# Substitutions at the interface between a nanobody and a VapC family toxin

The target was a bacterial VapC family toxin from a type II toxin-antitoxin system: MRLLLDTHVLLWAAGEPEKLSKTARSLLVDESNVLFFSSASIWEIVIKRGLGRDDFKVDPLRLRKMLVTNGYTEISVTSDHALAVDGLPLLHKDPFDRILLAQARSEGFSLVTSDEQLMKYGEGIISASADTQSGCGT

The starting binder was a nanobody (VHH): QVQLVESGGGLVQPRGSLRLSCAASGFGLIWSVVSWYRQAPGKEREMVSTIIVRLGKTNYSDSVKGRFTISRDNAKNTVYLHMNSLKPEDTAVYYCNAESLFGDPWGQGTQVTVSS

Co-folded model of the target and the binder:
Amino acid sequence: MRLLLDTHVLLWAAGEPEKLSKTARSLLVDESNVLFFSSASIWEIVIKRGLGRDDFKVDPLRLRKMLVTNGYTEISVTSDHALAVDGLPLLHKDPFDRILLAQARSEGFSLVTSDEQLMKYGEGIISASADTQSGCGT
Amino acid sequence: QVQLVESGGGLVQPRGSLRLSCAASGFGLIWSVVSWYRQAPGKEREMVSTIIVRLGKTNYSDSVKGRFTISRDNAKNTVYLHMNSLKPEDTAVYYCNAESLFGDPWGQGTQVTVSS
């Protein structure tokens, strides 16, 4: 599969993998999957780190280096991606999540996300945080 | 809070074998580049082997190619150095290092001694 990871999934995969569901971890370690990250996620981290957000306290330069070393492919935000956001229903208001979804759809990628509100868009979205069966059994 | 602990060092005869372990706590090795280094008395620390853990991509110094193998165990959050055909020249303190998001920790080192 060709997988675009949302910003929190990138941060979890790189630093807090225990927050990923077992299903999400399996997708990320499967070498047959091609993993992508957006320059928009790097920009989101720079902004939110500057605002003092606890969940964004990482060095974005080091994160980018580590992602590339681990075989992730960076995708740039194009004007076609930005224009594609206009076609999304207003079900979610975070502009970073909206551009990531627009990129994923434009490129034919599946978006892996921790945000349950993005699941409302339906097509091509994989939940990273649905770990309820883990809690019911060993 | 990120920590690496080496183990498996000891005294071994020439042409013998040892397996070193590098176990991580406080972070996952799967998103790391793990390297083994060694330092003999009076010499500079030198790279022995490297693994990009997620990809399984390995590299070896010329002095250990064909004799040493680096491997990983995802379930144990551990990287191994399998050392075969050991020579007296392999006598050193062996260190593991990880490049990770939150730092580049080093282990404390484990002594490998290949007798006479």

All structures and binding outcomes described here came from computational prediction, and none was measured. Residues are numbered sequentially along each chain, without an antibody numbering scheme.

The site was largely helical. It included a nonpolar patch around target Ala13, Ala14, Leu67 and Tyr72, another around target Val58 and Leu63, and the polar target residues Glu31, Arg62 and Asn70. In the starting binder, Trp31 of CDR1 lay against target Ala13, Ala14 and Tyr72, while CDR2 ran along target Thr69 to Gly71. In CDR3, Leu101 met target Val58 and Leu63, and Asp104 formed a salt bridge with target Arg62.

Each round modified the current lead, meaning the best design so far, and was compared with it.

## CDR2 and CDR3 around target Asn70 and Arg62

Round 1, G28L+R54K, was disfavored by the calculation. In CDR1, Leu28 rested against target Pro17, which glycine had only grazed. In CDR2, lysine lost the hydrogen bonds from Arg54 to the backbone of target Leu28 and Asn70, along with close packing against target Leu35. Either substitution could have been responsible, and neither was kept.

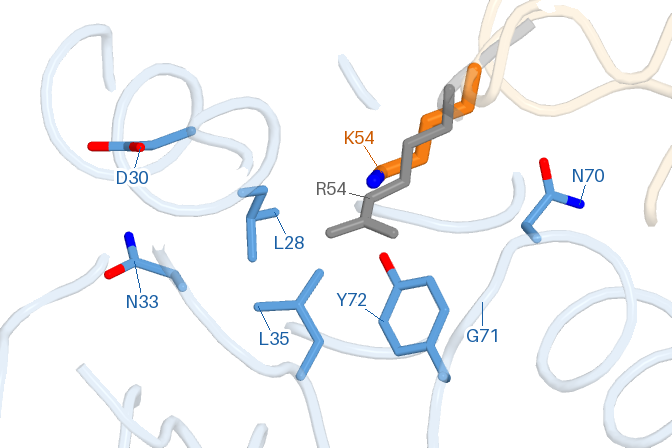
R54K is shown near target Leu28, Leu35 and Asn70, with the old side chain in gray, the new one in orange and target residues in blue. These views use one predicted model apiece and draw its polar contacts as dashes; the text goes by what most predictions agree on, which may be fewer bonds.

In round 2, G28A+L55R+L101I+D104E was predicted to be damaging. Ala28 gained packing against target Pro17, while Arg55 kept target Asn70 but lost Gly71. In CDR3, Ile101 retained the nonpolar contacts of leucine without its backbone hydrogen bond to target Arg62, and the longer Glu104 did not reproduce the salt bridge. A looser hold on that arginine may have contributed.

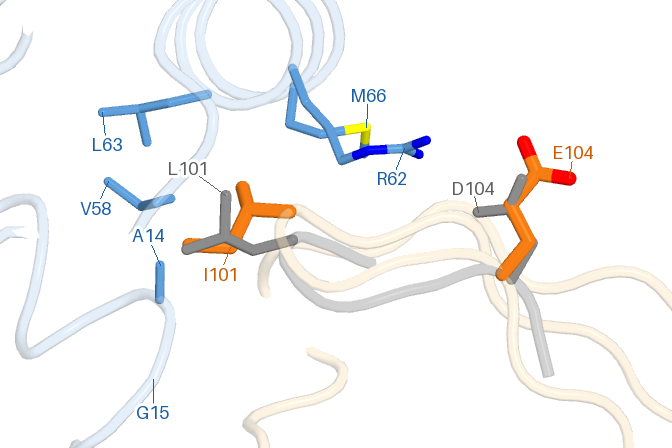
L101I+D104E is shown with target Ala14, Val58, Arg62, Leu63 and Met66.

The calculation strongly disfavored I30N+I52L+L55N+G103T in round 3. The binder could not be placed reliably, so its new contacts were unknown. Previously, Ile30 had packed against target Val29, Ile52 against target Thr69, and Leu55 against target Asn70 and Gly71, while Gly103 lay near target Arg62. Exchanging two nonpolar contact residues for asparagine was one possible cause.

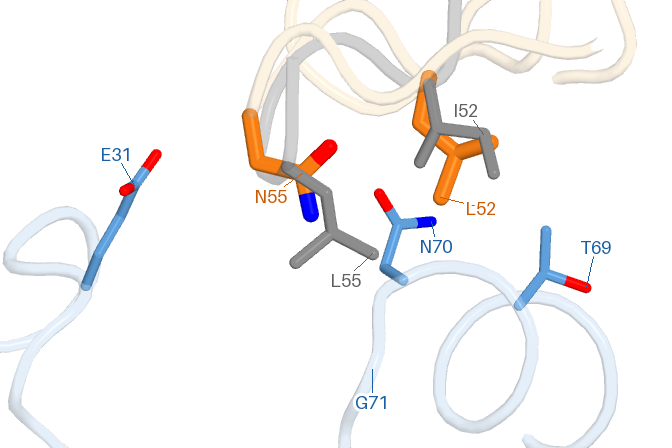
I52L+L55N is shown with target Glu31, Thr69, Asn70 and Gly71.

## CDR1 and CDR3 around target Ala13 and Ala14

Round 4 introduced W31L alone, which was predicted to be highly advantageous and gave a new lead. Trp31 had hydrogen-bonded to the backbone of target Ala13 and contacted target Ala13, Ala14, Pro17, Leu28 and Tyr72. Leucine gave up that bond and the contacts with target Pro17 and Leu28, but added packing against target Leu67 and Asn70 and kept the backbone hydrogen bond to the latter.

Elsewhere, binder Arg54 gained a bond from its backbone to target Asn70 and framework Asn74 reached target Val29, although CDR3 lost some contact. The compact leucine probably fitted between the target helices better than the broad, rigid indole.

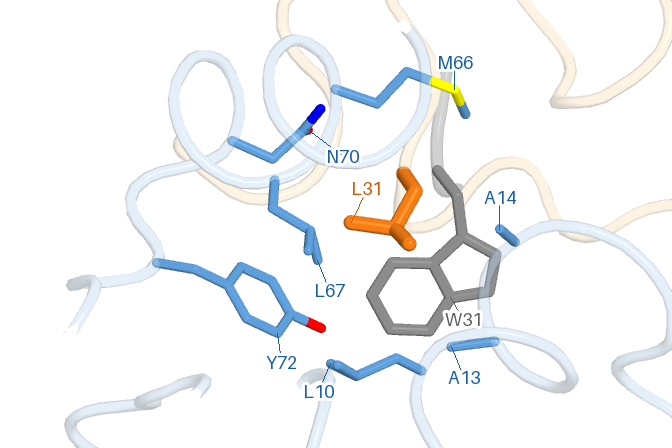
W31L is shown among target Ala13, Ala14, Leu67, Asn70 and Tyr72.

F27Y+G28Y+L55N+L101G, tested in round 5, was predicted to be severely damaging. The CDR1 tyrosines added contacts with target Gly15, Pro17 and Arg25, but Asn55 lost the packing against target Asn70 and Gly71. Gly101 had no side chain to cover target Ala14, Val58 and Leu63, although binder Phe102 took over part of that surface. The loss of nonpolar packing plausibly outweighed the gains.

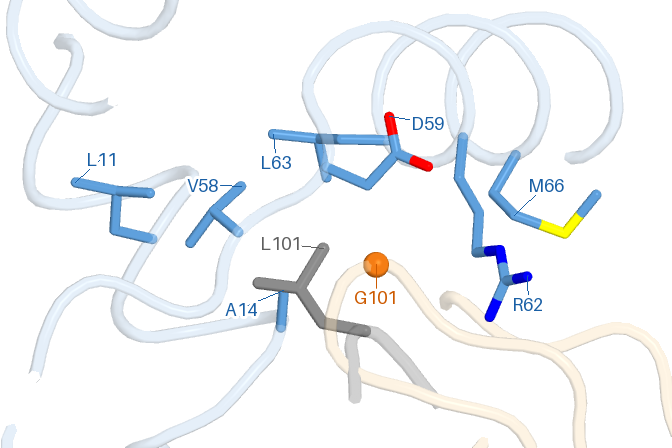
L101G is shown with target Ala14, Val58, Arg62 and Leu63.

Round 6 restored the tryptophan as part of G28S+L31W and was strongly disfavored by the calculation. Ser28 made no persistent contact. Trp31 hydrogen-bonded to target Tyr72 but lacked leucine's packing against target Ala14, Leu67 and Asn70, and binder Arg54 lost its hydrogen bonds to the target. Together with round 4, this pointed to tryptophan as a poorer fit, and Leu31 was retained.

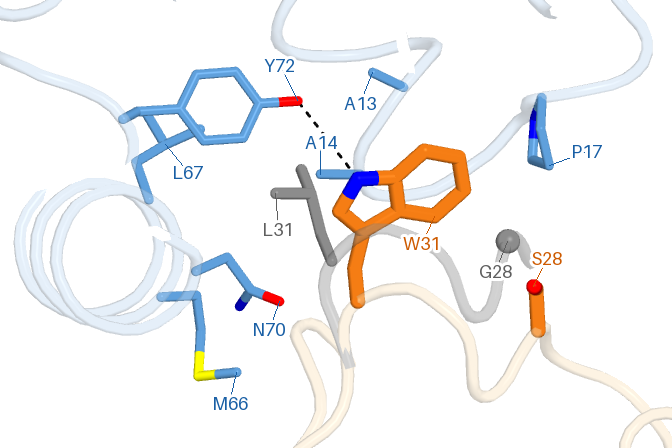
G28S+L31W is shown with target Ala13, Ala14, Pro17, Leu67 and Tyr72.

## CDR2 along target Thr69 to Gly71, and the neighboring loops

In round 7, L55I was predicted to be tolerated, with no clear change, and was not adopted. Leu55 had packed against target Asn70 and Gly71, whereas isoleucine only brushed them. Close packing at this CDR2 position therefore appeared dispensable.

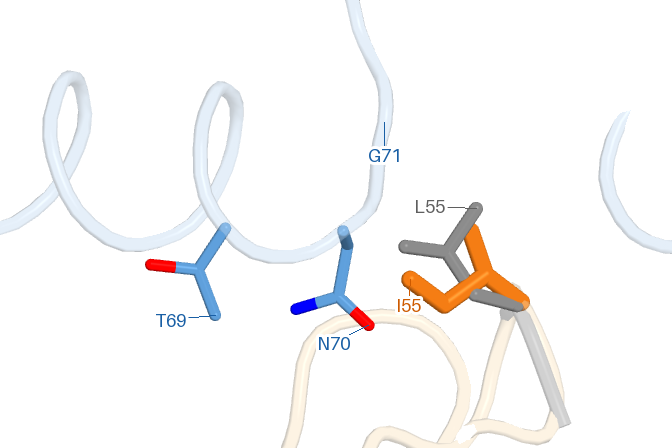
L55I is shown beside target Thr69, Asn70 and Gly71.

The calculation neither favored nor disfavored I30L+I52V in round 8, leaving the current lead in place. Binder residue 30 switched from target Val29 to Pro17, and Val52, β-branched like isoleucine, preserved the contacts with target Thr69 and Asn70. New contacts around target Gly15 may have balanced losses at target Asn33, Leu67 and Gly71.

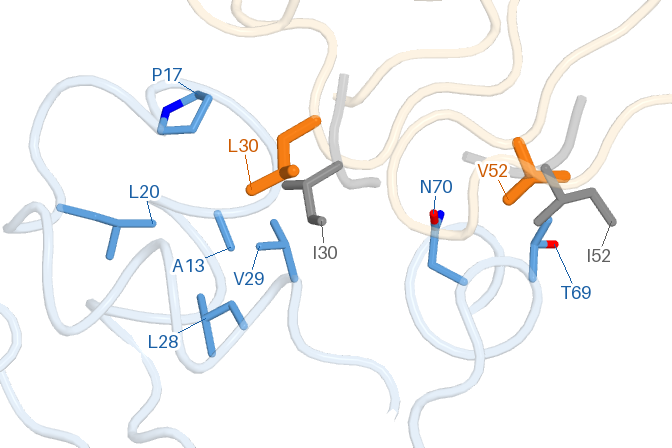
I30L+I52V is shown with target Pro17, Val29, Thr69 and Asn70.

Round 9 combined G28L+S32R+R54Q+L101I and was predicted to be highly damaging. In the current lead, Gly28 and Ser32 touched the target only lightly, Arg54 hydrogen-bonded to target Leu28, Asn33 and Asn70, and Leu101 covered target Ala14, Val58 and Leu63. The variant yielded no dependable model of the complex, so contacts could not explain the result.

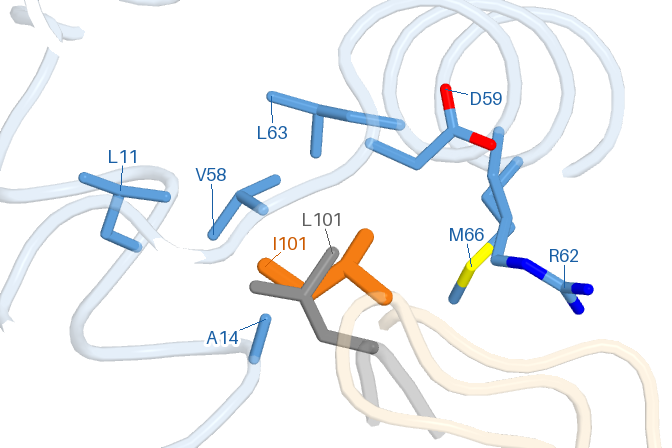
L101I is shown with target Ala14, Val58, Leu63 and Met66.

L55V+S100G was disfavored by the calculation in round 10. The shorter Val55 scarcely reached target Asn70 and Gly71, while Gly100 in CDR3 kept the backbone hydrogen bond to target Arg62. Because a similar loss of packing had been tolerated in round 7, added loop flexibility from glycine was a possible, untested explanation.

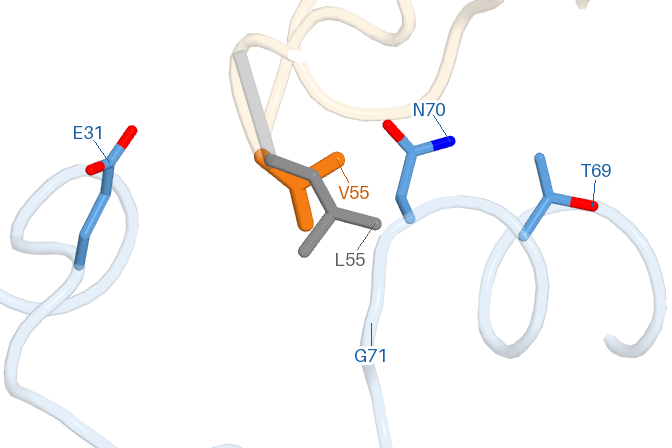
L55V is shown near target Glu31, Thr69, Asn70 and Gly71.

For round 11, I52L+S100A, the predicted effect was damaging. Leu52 held target Thr69 but lost Asn70, and the backbone of binder Arg54 also lost its bond to that asparagine. Ala100 maintained the backbone bond to target Arg62. Comparison with valine in round 8 suggested that β-branching suited binder position 52, although neither replacement was tested alone.

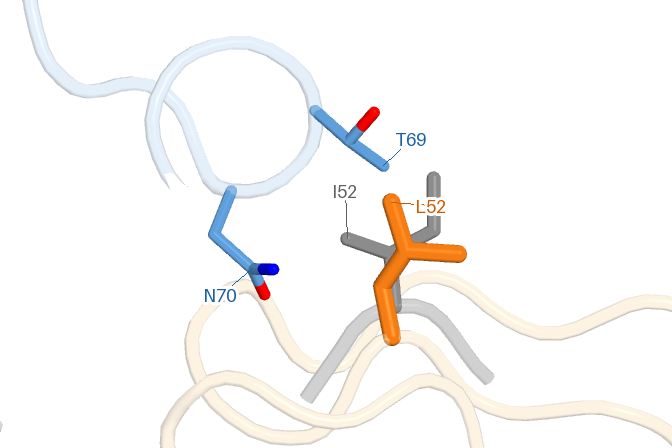
I52L is shown beside target Thr69 and Asn70.

## CDR1 and its neighbors near target Gly15 and Pro17

Round 12, F27L+G28S+S32P+F102W, was heavily disfavored by the calculation. In CDR3, Trp102 packed against target Gly15 and Val58, which phenylalanine had only skimmed, and hydrogen-bonded to the glycine backbone. In CDR1, Ser28 met target Pro17, Leu27 had no stable contact and Pro32 stayed peripheral. Meanwhile, binder Ile30 moved from target Val29 to Pro17, and binder Arg54 lost its hold on target Asn70. The CDR1 substitutions may have distorted that loop, proline being especially restrictive.

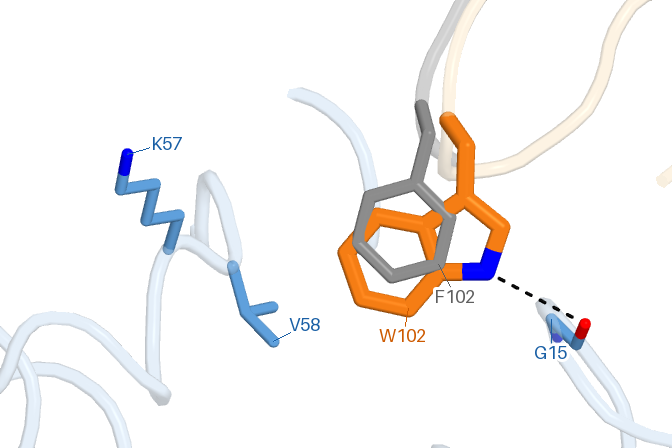
F102W is shown with target Gly15, Lys57 and Val58.

The calculation favored I30M+R54K in round 13, and this variant became the current lead. The flexible Met30 lay against target Ala13 and Pro17 instead of Val29. Binder Gly28 gained a backbone-to-backbone hydrogen bond with target Gly15, against which binder Leu101 and Phe102 also packed. Lys54 contacted target Asn70 and Tyr72 without the hydrogen bonds of arginine, so those bonds were evidently not essential. Methionine may have improved the fit of CDR1, but it was not isolated, and similar gains at target Gly15 had brought no net benefit in round 8.

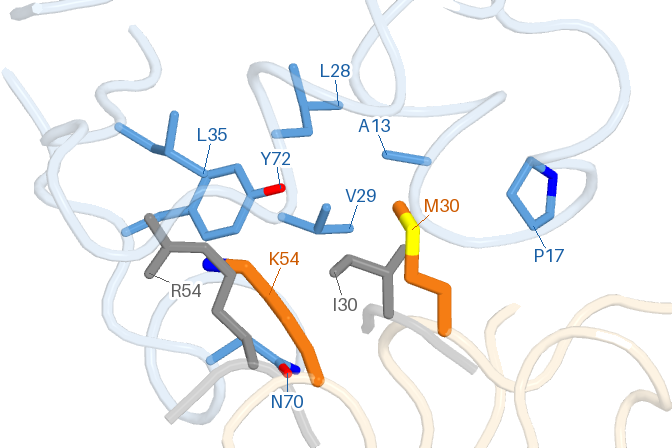
I30M+R54K is shown with target Ala13, Pro17, Val29, Asn70 and Tyr72.

## CDR3 and CDR2 along the target helix from Arg62 to Asn70

In round 14, G103D alone was predicted to be damaging. Despite its complementary charge, aspartate made only the marginal contact with target Arg62 that glycine had made. Binder Leu101 gained a backbone bond to that arginine, but binder Phe102 lost packing against target Gly15 and Glu16. Glycine may have permitted a CDR3 conformation that a side chain hindered.

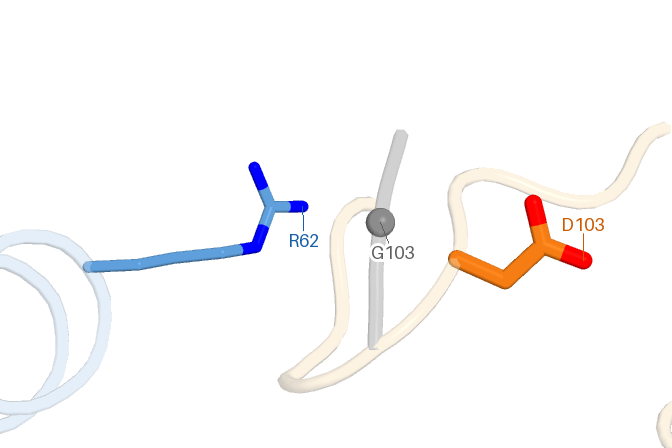
G103D is shown next to target Arg62.

L101Y, the only substitution in round 15, was strongly disfavored by the calculation. Tyrosine kept contact with target Ala14, Gly15, Val58 and Leu63 but lost Met66. The effects extended to CDR1, where Gly28 and Leu31 lost backbone bonds to target Gly15 and Asn70, respectively, and Met30 left target Pro17. The larger, more polar ring probably altered how the binder sat on this surface.

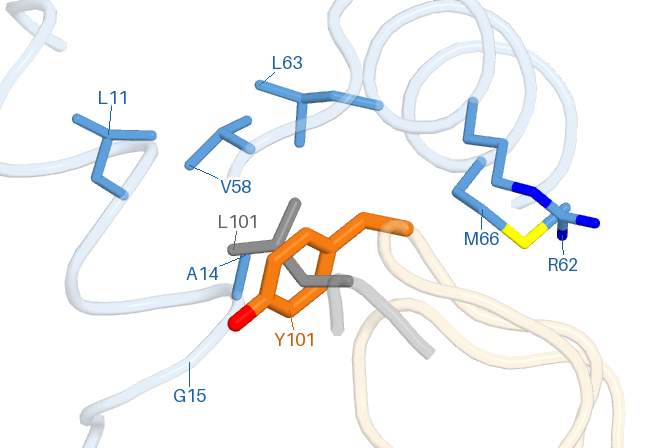
L101Y is shown among target Ala14, Gly15, Val58, Leu63 and Met66.

Round 16 tested L29I+K54G+L55I+S100N, which was predicted to be advantageous and was carried forward. Gly54 exchanged lysine's packing for a backbone hydrogen bond to target Asn70. Ile55 kept contact with that residue, Asn100 kept the backbone bond to target Arg62, and binder position 29 still had no lasting contact.

Binder Leu31 regained target Leu67 but lost its backbone bond to target Asn70, against which binder Ile52 again packed. The backbone bond of binder Gly28 shifted from target Gly15 to Ala14, and binder Met30 lost target Pro17. Removing the lysine may have let CDR2 settle against the helix, although no single substitution could be credited.

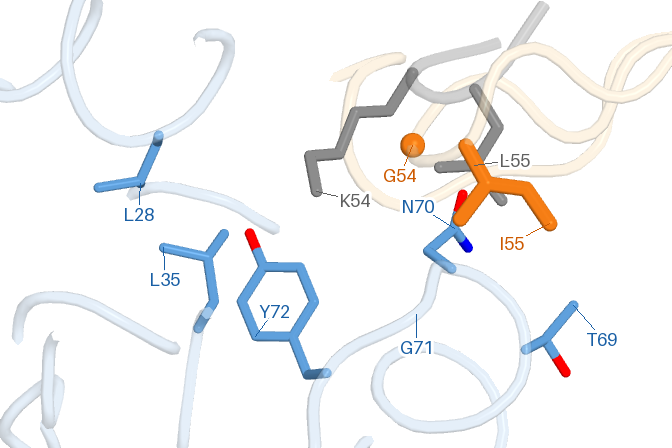
K54G+L55I is shown with target Thr69, Asn70, Gly71 and Tyr72.

## The interface as a whole

The best design came from round 16 and was strongly favored by the calculation over the starting nanobody, with a confidently predicted interface. Relative to the start, it carried L29I+I30M+W31L+R54G+L55I+S100N: QVQLVESGGGLVQPRGSLRLSCAASGFGIMLSVVSWYRQAPGKEREMVSTIIVGIGKTNYSDSVKGRFTISRDNAKNTVYLHMNSLKPEDTAVYYCNAENLFGDPWGQGTQVTVSS

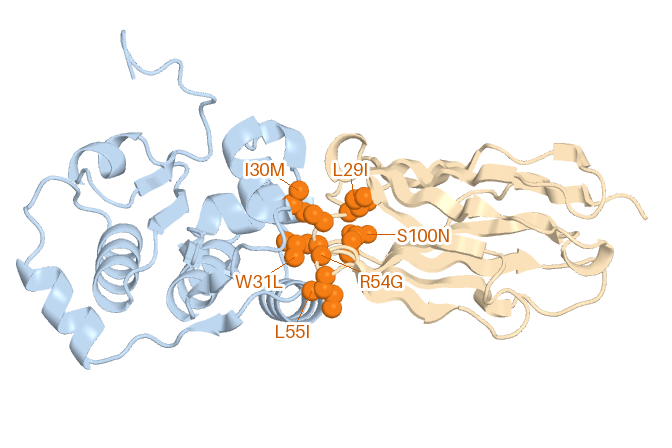
The final complex is shown with the target in pale blue, the binder in pale orange and side chains that differ from the start as orange spheres.

The predictions favored medium-sized aliphatic side chains on both nonpolar patches: binder Leu31 against target Ala13, Ala14, Leu67 and Tyr72, and binder Leu101 against target Ala14, Val58 and Leu63. These preferences had the firmest support, since single substitutions showed an aromatic residue to be much less favorable at each position. Evidence from combinations also supported methionine at binder position 30 and a β-branched residue at 52, while position 55 accepted leucine or isoleucine.

Polar recognition in the favored model relied largely on the binder backbone, with Gly28 bonding to target Ala14, Gly54 to target Asn70, and Asn100, Leu101 and Gly103 to target Arg62. Salt bridges joined binder Asp104, Glu99 and Arg72 to target Arg62, Lys65 and Glu31, respectively. A long basic side chain was unnecessary at binder position 54.

The predictions argued against tryptophan at binder position 31, tyrosine at 101 and aspartate at 103. Every variant that replaced binder Gly28 was also disfavored, although always alongside other substitutions. Overall, the calculation favored compact nonpolar side chains and loop backbones lying close to the target, and an extra hydrogen bond from a bulky side chain did not ensure a predicted gain.